Designing a minibinder against a Micrococcaceae DUF4192 family protein

How can a small helical protein cover a greasy surface while satisfying the acidic side chains and exposed loop backbone around it? That is the problem posed by this site on a DUF4192 family protein from Micrococcaceae. Burying hydrocarbon is favorable, but polar groups that lose their water need new partners.

Target sequence: MAQGPAQRTAAARGLWSSLLDNKEEPTTAQLAQVLAHVQSPELRDRLLADMPGLDLPMELVLFGESDAAPDWDRIDTAEALLRQLYSVAAPKHAAAPLTVLGCIAWWKGKGSFASDLMDLARSFDPDYRLARLMSQMLGCGLVAGWATNKTQAYRTL

Starting binder, 93 residues: MSNREVTEALLRLISGRSDADRERFVRLWRGLSREERRRVLDAVRERLENSDEADEDVWDRYERLGRAFEYLAARGGGERGEKKLEAIILFFL

Predicted starting complex, target first:
């Protein structure tokens, strides 16, 4: 069985799905693996797109665009895991989990907090491409689609 | 003529992926109507179908733009939709 890029991607997605669905505390090895996966922009984007539990192309998930509501409980689990990744990341690895946390905040309609997270990510890596792009979008006043639709929006109390 | 220039810019972008090609394509694309954009996408698709050298990655990038364009157009595009589409070009292509 070949162990090419597609199989490595499938393995990374499998681990991520397992962690999100089981809601169990990840092992130290699992945290290290996911932290390594999100350092790869291609894997990072795929894992980000997998969070809502929808069968969507990556380019639509980034903007929070879908016909069905996302699985916010699953996204909350992912957010908690990403906070753990940040807490154990060396400074050179911190920009990736912070940027993904910022994307989650933006999906939830927390634009000011999302902007703060992108600024923090860029303080670790000023050239982190996704954080720069998200900062641009936030500066233009763009809002994630899910945040503008009451039937899809994140519920807070 | 304008559509031919944009068609060539898109072909170059999805094949080469340079930042200069992205910037040039976005600038040209911004000037097109929705119907002109569909014609550009159709023309690029025809060129890719007739090329033995278009690989899976080139096709994937073409399809990403096409899906995003039609999805955002169906939701009433507007200035917000245009900014999202430009971000897709800059980020995903």
């Amino acid at each position: 069985m070949a162990q090419g890029p597609a199989q490595r991607t499938a393995a990374a997605r499998g681990l991520w799905s397992s962690l999100l669905d089981n809601k169990e505390e990840p092992t130290t090895a699992q945290l290290a693996q996911v932290l390594a996966h999100v350092q790869s922009p291609e894997l990072r984007d795929r894992l980000l797109a997998d969070m809502p539990g929808l069968d969507l192309p990556m380019e639509l998930v980034l903007f929070g665009e879908s016909d069905a509501a996302p699985d916010w409980d699953r996204i909350d689990t992912a957010e908690a895991l990403l906070r753990q990744l940040y807490s154990v990341a060396a400074p050179k690895h911190a920009a990736a989990p912070l940027t993904v946390l910022g994307c989650i905040a933006w999906w939830k309609g927390k634009g000011s907090f999302a902007s703060d997270l992108m600024d923090l990510a860029r303080s670790f890596d000023p050239d982190y491409r996704l954080a720069r792009l998200m900062s641009q979008m936030l500066g233009c006043g763009l809002v994630a689609g899910w945040a503008t639709n009451k039937t899809q929006a994140y519920r807070t109390l | 003529m304008s559509n031919r220039e944009v068609t060539e810019a898109l072909l170059r972008l999805i094949s080469g992926r340079s930042d200069a090609d992205r910037e040039r394509f976005v600038r040209l694309w911004r000037g097109l109507s929705r119907e002109e954009r569909r014609r550009v996408l159709d023309a690029v698709r025809e060129r890719l179908e007739n090329s033995d050298e278009a690989d899976e990655d080139v096709w994937d990038r073409y399809e990403r733009l096409g899906r995003a364009f039609e999805y955002l157009a169906a939701r009433g595009g507007g200035e917000r939709g245009e900014k999202k589409l430009e971000a897709i070009i800059l980020f995903f292509l």

The binder meets the target mainly through its fourth and fifth helices. Each step makes replacements in the working design, the best so far, and is judged against it. All structures and binding effects here come from computation, not measurement.

1. Q: Binder R67 lies against target P57 and forms a salt bridge with E59, while binder F92 rests on target M58, E59 and L62. What do R67Y and F92H do together?

A: Predicted affinity falls, and the variant cannot be placed reliably on the target. Losing a charge pair or making a greasy contact more polar could each be responsible.

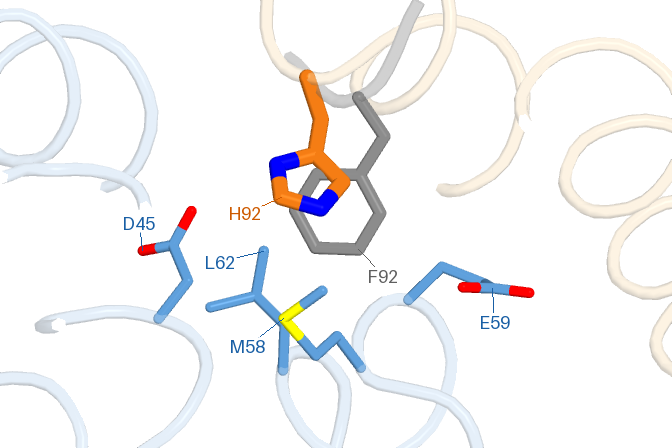
F92H overlaid on the earlier pose near target D45, M58, E59 and L62, with the old side chain gray, the new one orange and target residues blue. These views use one predicted model apiece and draw its polar contacts as dashes; only those that persist from model to model count as bonds in the text.

2. Q: Binder K84 pairs with target E65, touches L142 and hydrogen-bonds to the V143 backbone. How does K84W fare?

A: It is predicted to be neutral, and K84 stays. The tryptophan lies on target L60 and F63, while binder R80 takes over the salt bridge to E65. These gains may offset the lysine's contacts and some packing lost elsewhere.

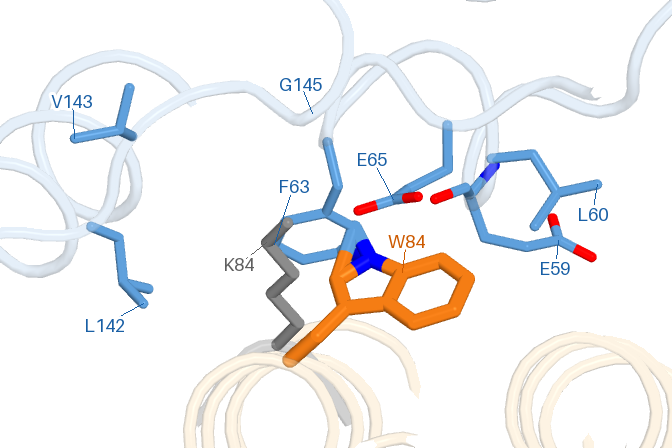
K84W with target E59, L60, F63, E65, L142 and V143.

3. Q: Binder R80, in the fifth helix, leans on L142 in a target loop. What follows from R80Q?

A: Predicted affinity rises, and Q80 enters the working design. Glutamine keeps the L142 contact and hydrogen-bonds to the backbone of target G141 and V143. Its shorter side chain probably places an amide where the loop has free backbone groups.

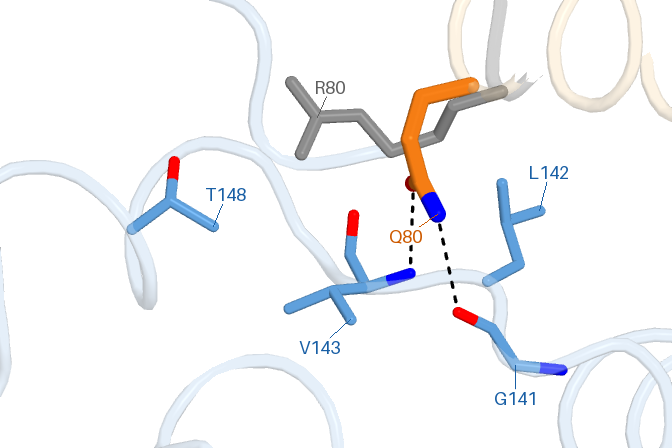
R80Q beside target G141, L142, V143 and T148.

4. Q: Binder Y71 sits against target L60 and E65, and binder Q80 bonds to the loop backbone. What happens with Y71F and Q80R?

A: The variant is less likely to bind, by the model, and has no dependable pose. Undoing the previous gain is a plausible cause, so the effect of removing the tyrosine hydroxyl remains unknown.

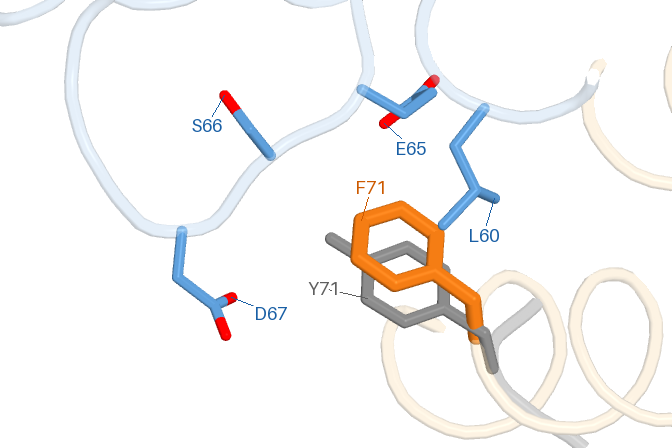
Y71F near target L60, E65, S66 and D67.

5. Q: Binder Q80 touches target L142 and bonds to the G141 and V143 backbone. What does Q80Y do?

A: Predicted affinity falls sharply, and no trustworthy arrangement of the complex emerges. A bulky, rigid ring presumably cannot reproduce the amide's hydrogen bonds. Q80 stays.

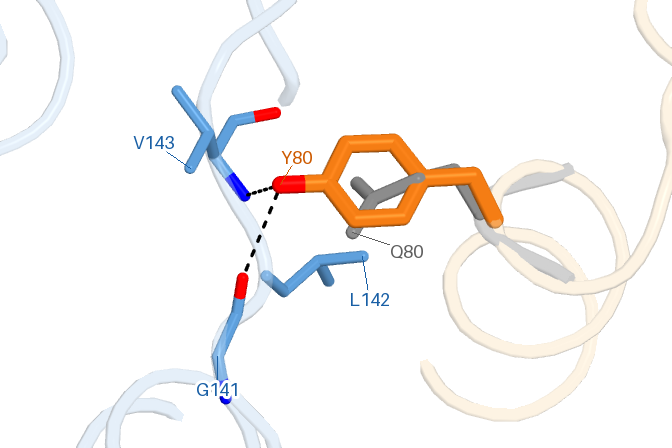
Q80Y beside target G141, L142 and V143.

6. Q: Binder R64, in the fourth helix, rests against target E59. Does R64Q change anything?

A: Predicted affinity holds about level, and R64 is retained. Glutamine touches E59 too, suggesting that this contact does not require a positive charge.

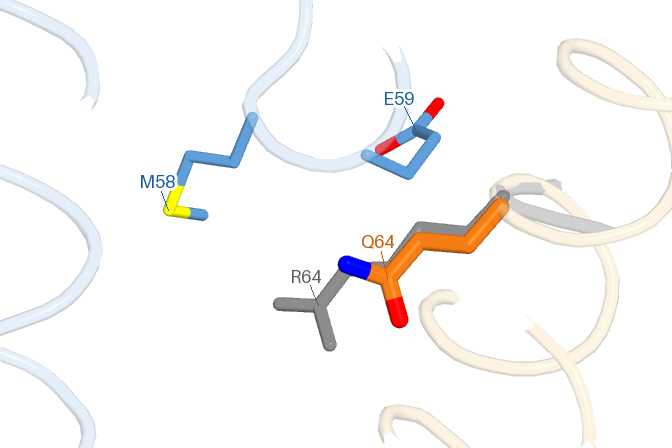
R64Q with target M58 and E59.

7. Q: Binder F92 covers target M58, E59 and L62. What is the effect of F92L?

A: The replacement is predicted to be neutral and is not kept. Leucine loses M58 but still reaches E59 and L62, and binder F91 now also meets target L62. A smaller hydrophobic side chain seems sufficient here.

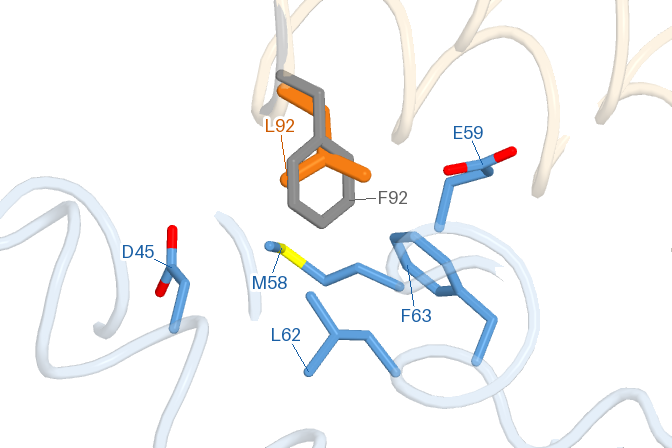
F92L among target D45, M58, E59, L62 and F63.

8. Q: Binder R75 forms a salt bridge with D67 in a target loop. How does R75Y fare?

A: It is predicted to be deleterious. Tyrosine only grazes D67, and binder A87 loses contact with target M137. The salt bridge is gone, but these contacts alone do not establish the cause.

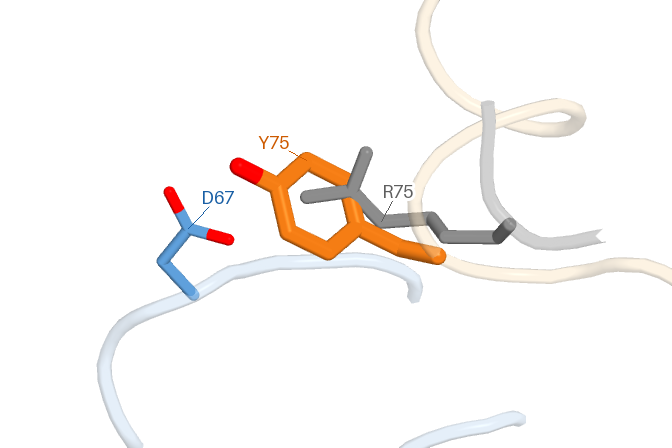
R75Y beside target D67.

9. Q: Binder R67 contacts target P57 and pairs with E59, while binder K84 engages target F63, E65, L142 and the V143 backbone. What comes of R67Y with K84A?

A: Predicted affinity falls. Y67 lies on target P57 and L60, and A84 touches only E65. Binder Q80 gains a hydrogen bond to target E65 but loses its bond to G141. Removing positive charges from beside an acidic surface may be the cost, though neither replacement is isolated.

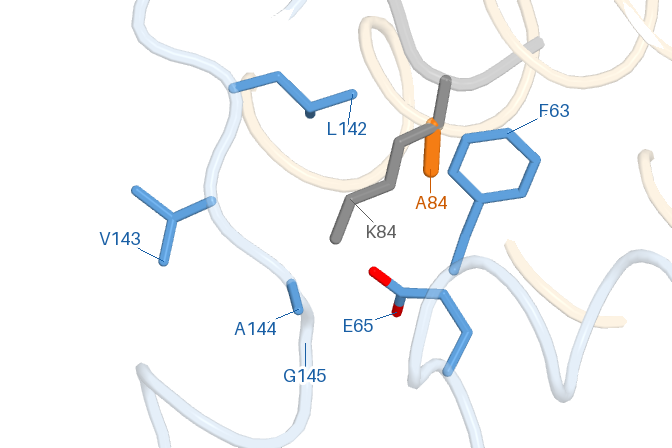
K84A with target F63, E65, L142 and V143.

10. Q: Binder R64 and R67 both meet target E59, the latter through a salt bridge, and R67 also touches P57. What do R64Y and R67L do?

A: The variant is far less likely to bind, by the model, and its placement is uncertain. Surrounding a carboxylate with largely nonpolar groups could explain this, but the blame cannot be divided.

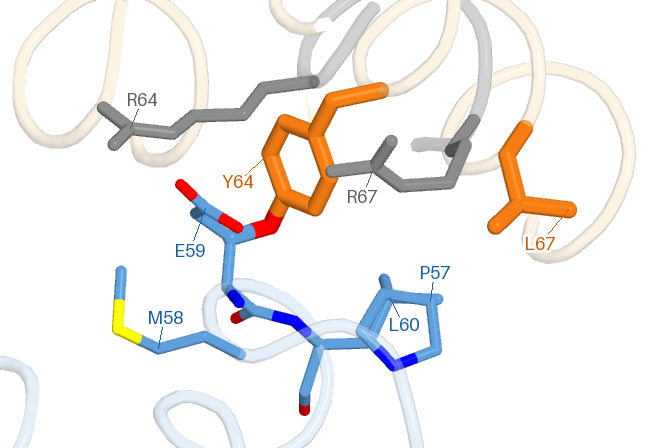
R64Y and R67L near target P57, M58, E59 and L60.

11. Q: Binder R75 still pairs with target D67. What happens with R75K?

A: Predicted affinity is essentially unchanged, and R75 stays. Lysine loses the salt bridge and merely brushes target E65. The bridge therefore looks dispensable, and the contrast with tyrosine may reflect a preference for flexible, positive side chains near these acids.

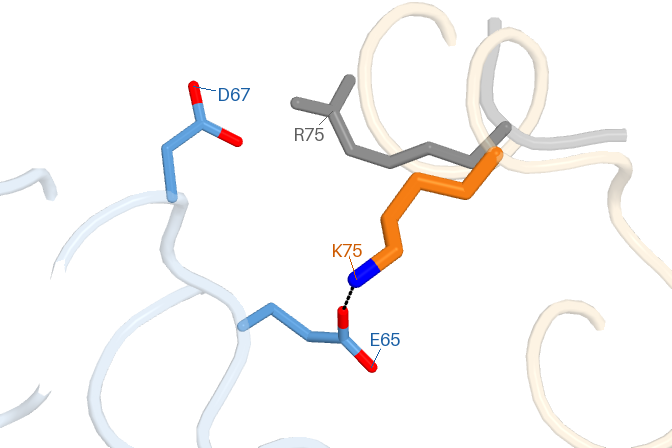
R75K with target E65 and D67.

12. Q: Binder F91 lies on target L130 and L133, and its backbone hydrogen-bonds to R129. What follows from F91W?

A: Predicted affinity rises greatly, and W91 joins the working design. Tryptophan keeps L130 and L133, reaches target L48, L62 and F63, and hydrogen-bonds to D45. Binder L90 also gains contact with target L133. The larger indole ring probably fills the hydrophobic pocket better while offering its NH to the aspartate.

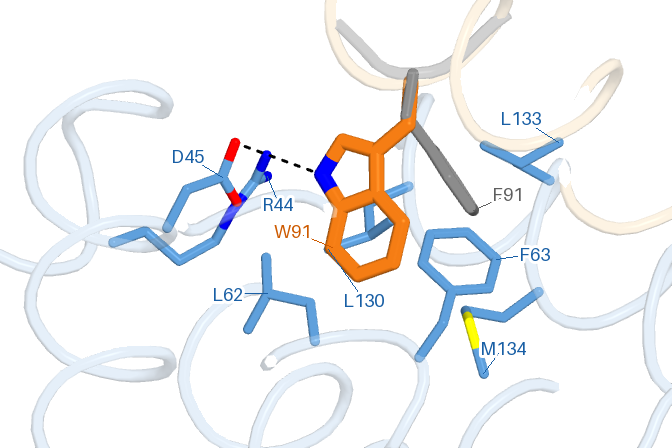
F91W among target D45, L62, F63, L130 and L133.

13. Q: Binder L72 has no lasting target contact, while binder L90 touches target L133 and bonds through its backbone to R129. How do L72F and L90V fare?

A: The pair is predicted to be beneficial, and both are carried forward. F72 settles against target E65, V90 preserves the leucine's contacts, and binder Y71 gains a hydrogen bond to E65. A closer fit around that glutamate may help, but neither replacement can be credited alone.

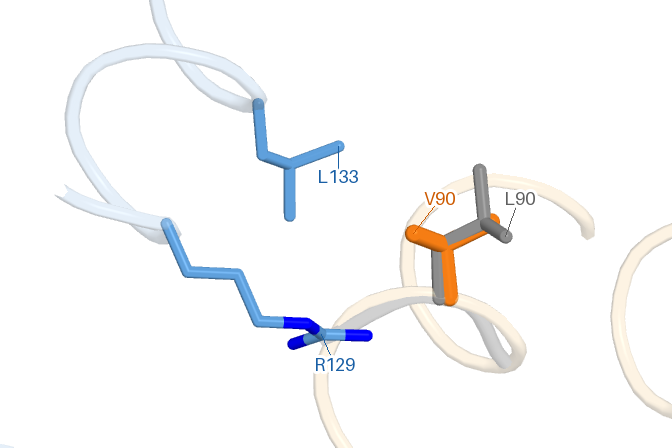
L90V beside target R129 and L133.

14. Q: Binder Y71 rests on target L60 and E65 and now hydrogen-bonds to the latter. What does Y71E do?

A: Predicted affinity falls. Glutamate still touches L60 but puts negative charge near E65, and binder K83 loses its hydrogen bond to the target C140 backbone. Trading a hydrogen bond for repulsion is the likely penalty.

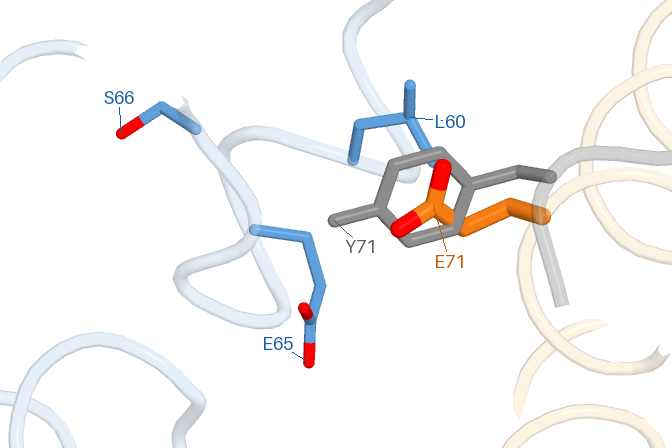
Y71E near target L60, E65 and S66.

15. Q: Binder K84 pairs with target E65 and contacts F63, L142 and the V143 backbone, whereas binder L85 makes no consistent contact. What comes of K84Y with L85K?

A: The pair is predicted to be strongly deleterious. Y84 keeps the lysine's contacts except the salt bridge, and K85 finds no stable partner. Despite new contacts elsewhere, binder R64 loses its salt bridge to target E59, and binder Q80 and K83 lose their bonds to target G141 and C140. A disturbed polar network may be responsible, although K85 could also unsettle the binder itself.

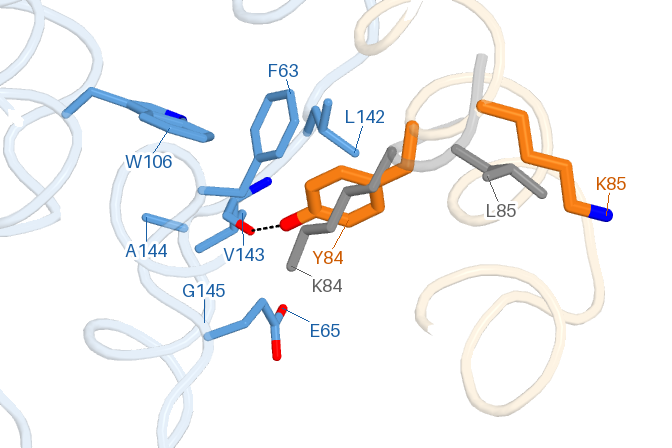
K84Y and L85K with target F63, E65, W106, L142 and V143.

16. Q: Binder R64 forms a salt bridge with target E59, and binder A87 nestles against target F63 and M137. What is the effect of R64N and A87V?

A: The variant is about as likely to bind, by the model, and neither replacement is adopted. N64 hydrogen-bonds to E59, V87 additionally reaches target L133, and binder K83 loses its bond to target C140. The gains and losses may cancel.

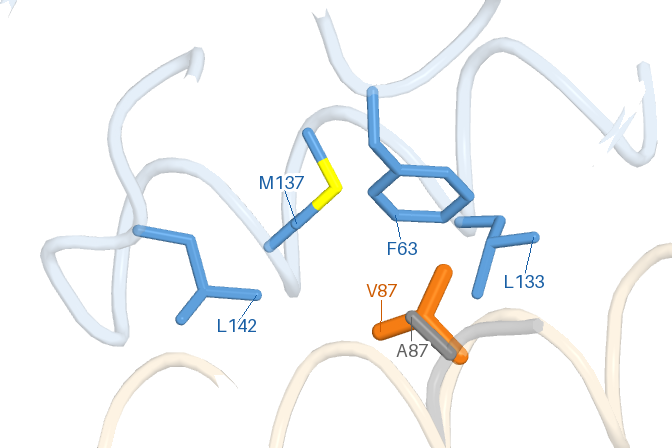
A87V among target F63, L133, M137 and L142.

17. Q: Binder A68 scarcely reaches target E59, while binder K84 links target F63, E65, L142 and V143. What happens with A68M and K84F?

A: Predicted affinity falls steeply. M68 lies on target E59 and L60, and F84 on target F63, W106, M137 and L142. The lysine's salt bridge and hydrogen bond vanish, as does the bond from binder Q80 to target G141. Extra packing apparently fails to repay these losses, though either replacement could be responsible.

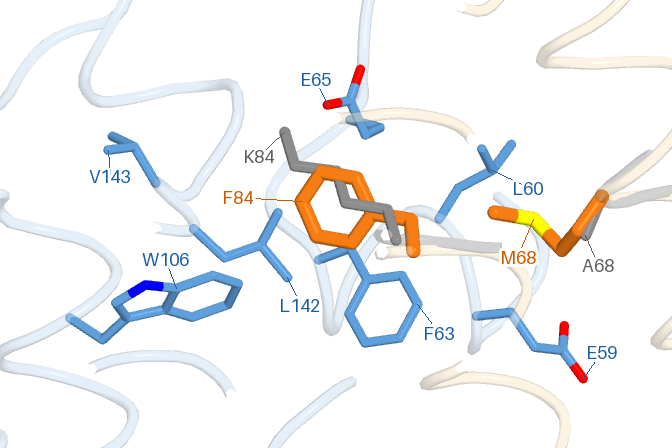
K84F and A68M with target E59, L60, F63, E65, W106 and L142.

The best design overall comes from step 13. It carries L72F, R80Q, L90V and F91W, has a confidently modelled interface, and is predicted to bind far better than the starting binder.

Final sequence: MSNREVTEALLRLISGRSDADRERFVRLWRGLSREERRRVLDAVRERLENSDEADEDVWDRYERLGRAFEYFAARGGGEQGEKKLEAIIVWFL

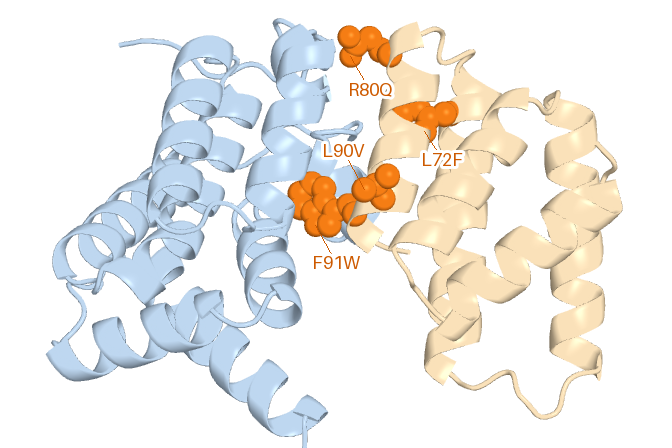
The final complex, with the target pale blue, the binder pale orange and the side chains that differ from the start as orange spheres.

What does this target want from a binder? The predictions most clearly favor tryptophan at binder position 91, spanning the hydrophobic pocket and bonding to target D45, and glutamine at 80, matching the backbone of target G141 and V143. Hydrophobic side chains at binder positions 87, 88, 90 and 92 complete the core, with leucine tolerated at 92. Phenylalanine at 72 and valine at 90 are favored as a pair.

Around that core, the predictions favor partners for the target's acids: binder R67 for target E59, and binder Y71 and K84 for target E65. The case for R67 and K84 rests on combined replacements, and tryptophan at 84 is tolerated in a design where binder R80 takes over the salt bridge. Binder position 64 accepts arginine or a neutral amide, and 75 accepts arginine or lysine. The predictions disfavor glutamate at 71, tyrosine at 75 or 80, and combinations that exchange the binder's positive charges near these acids for largely nonpolar side chains.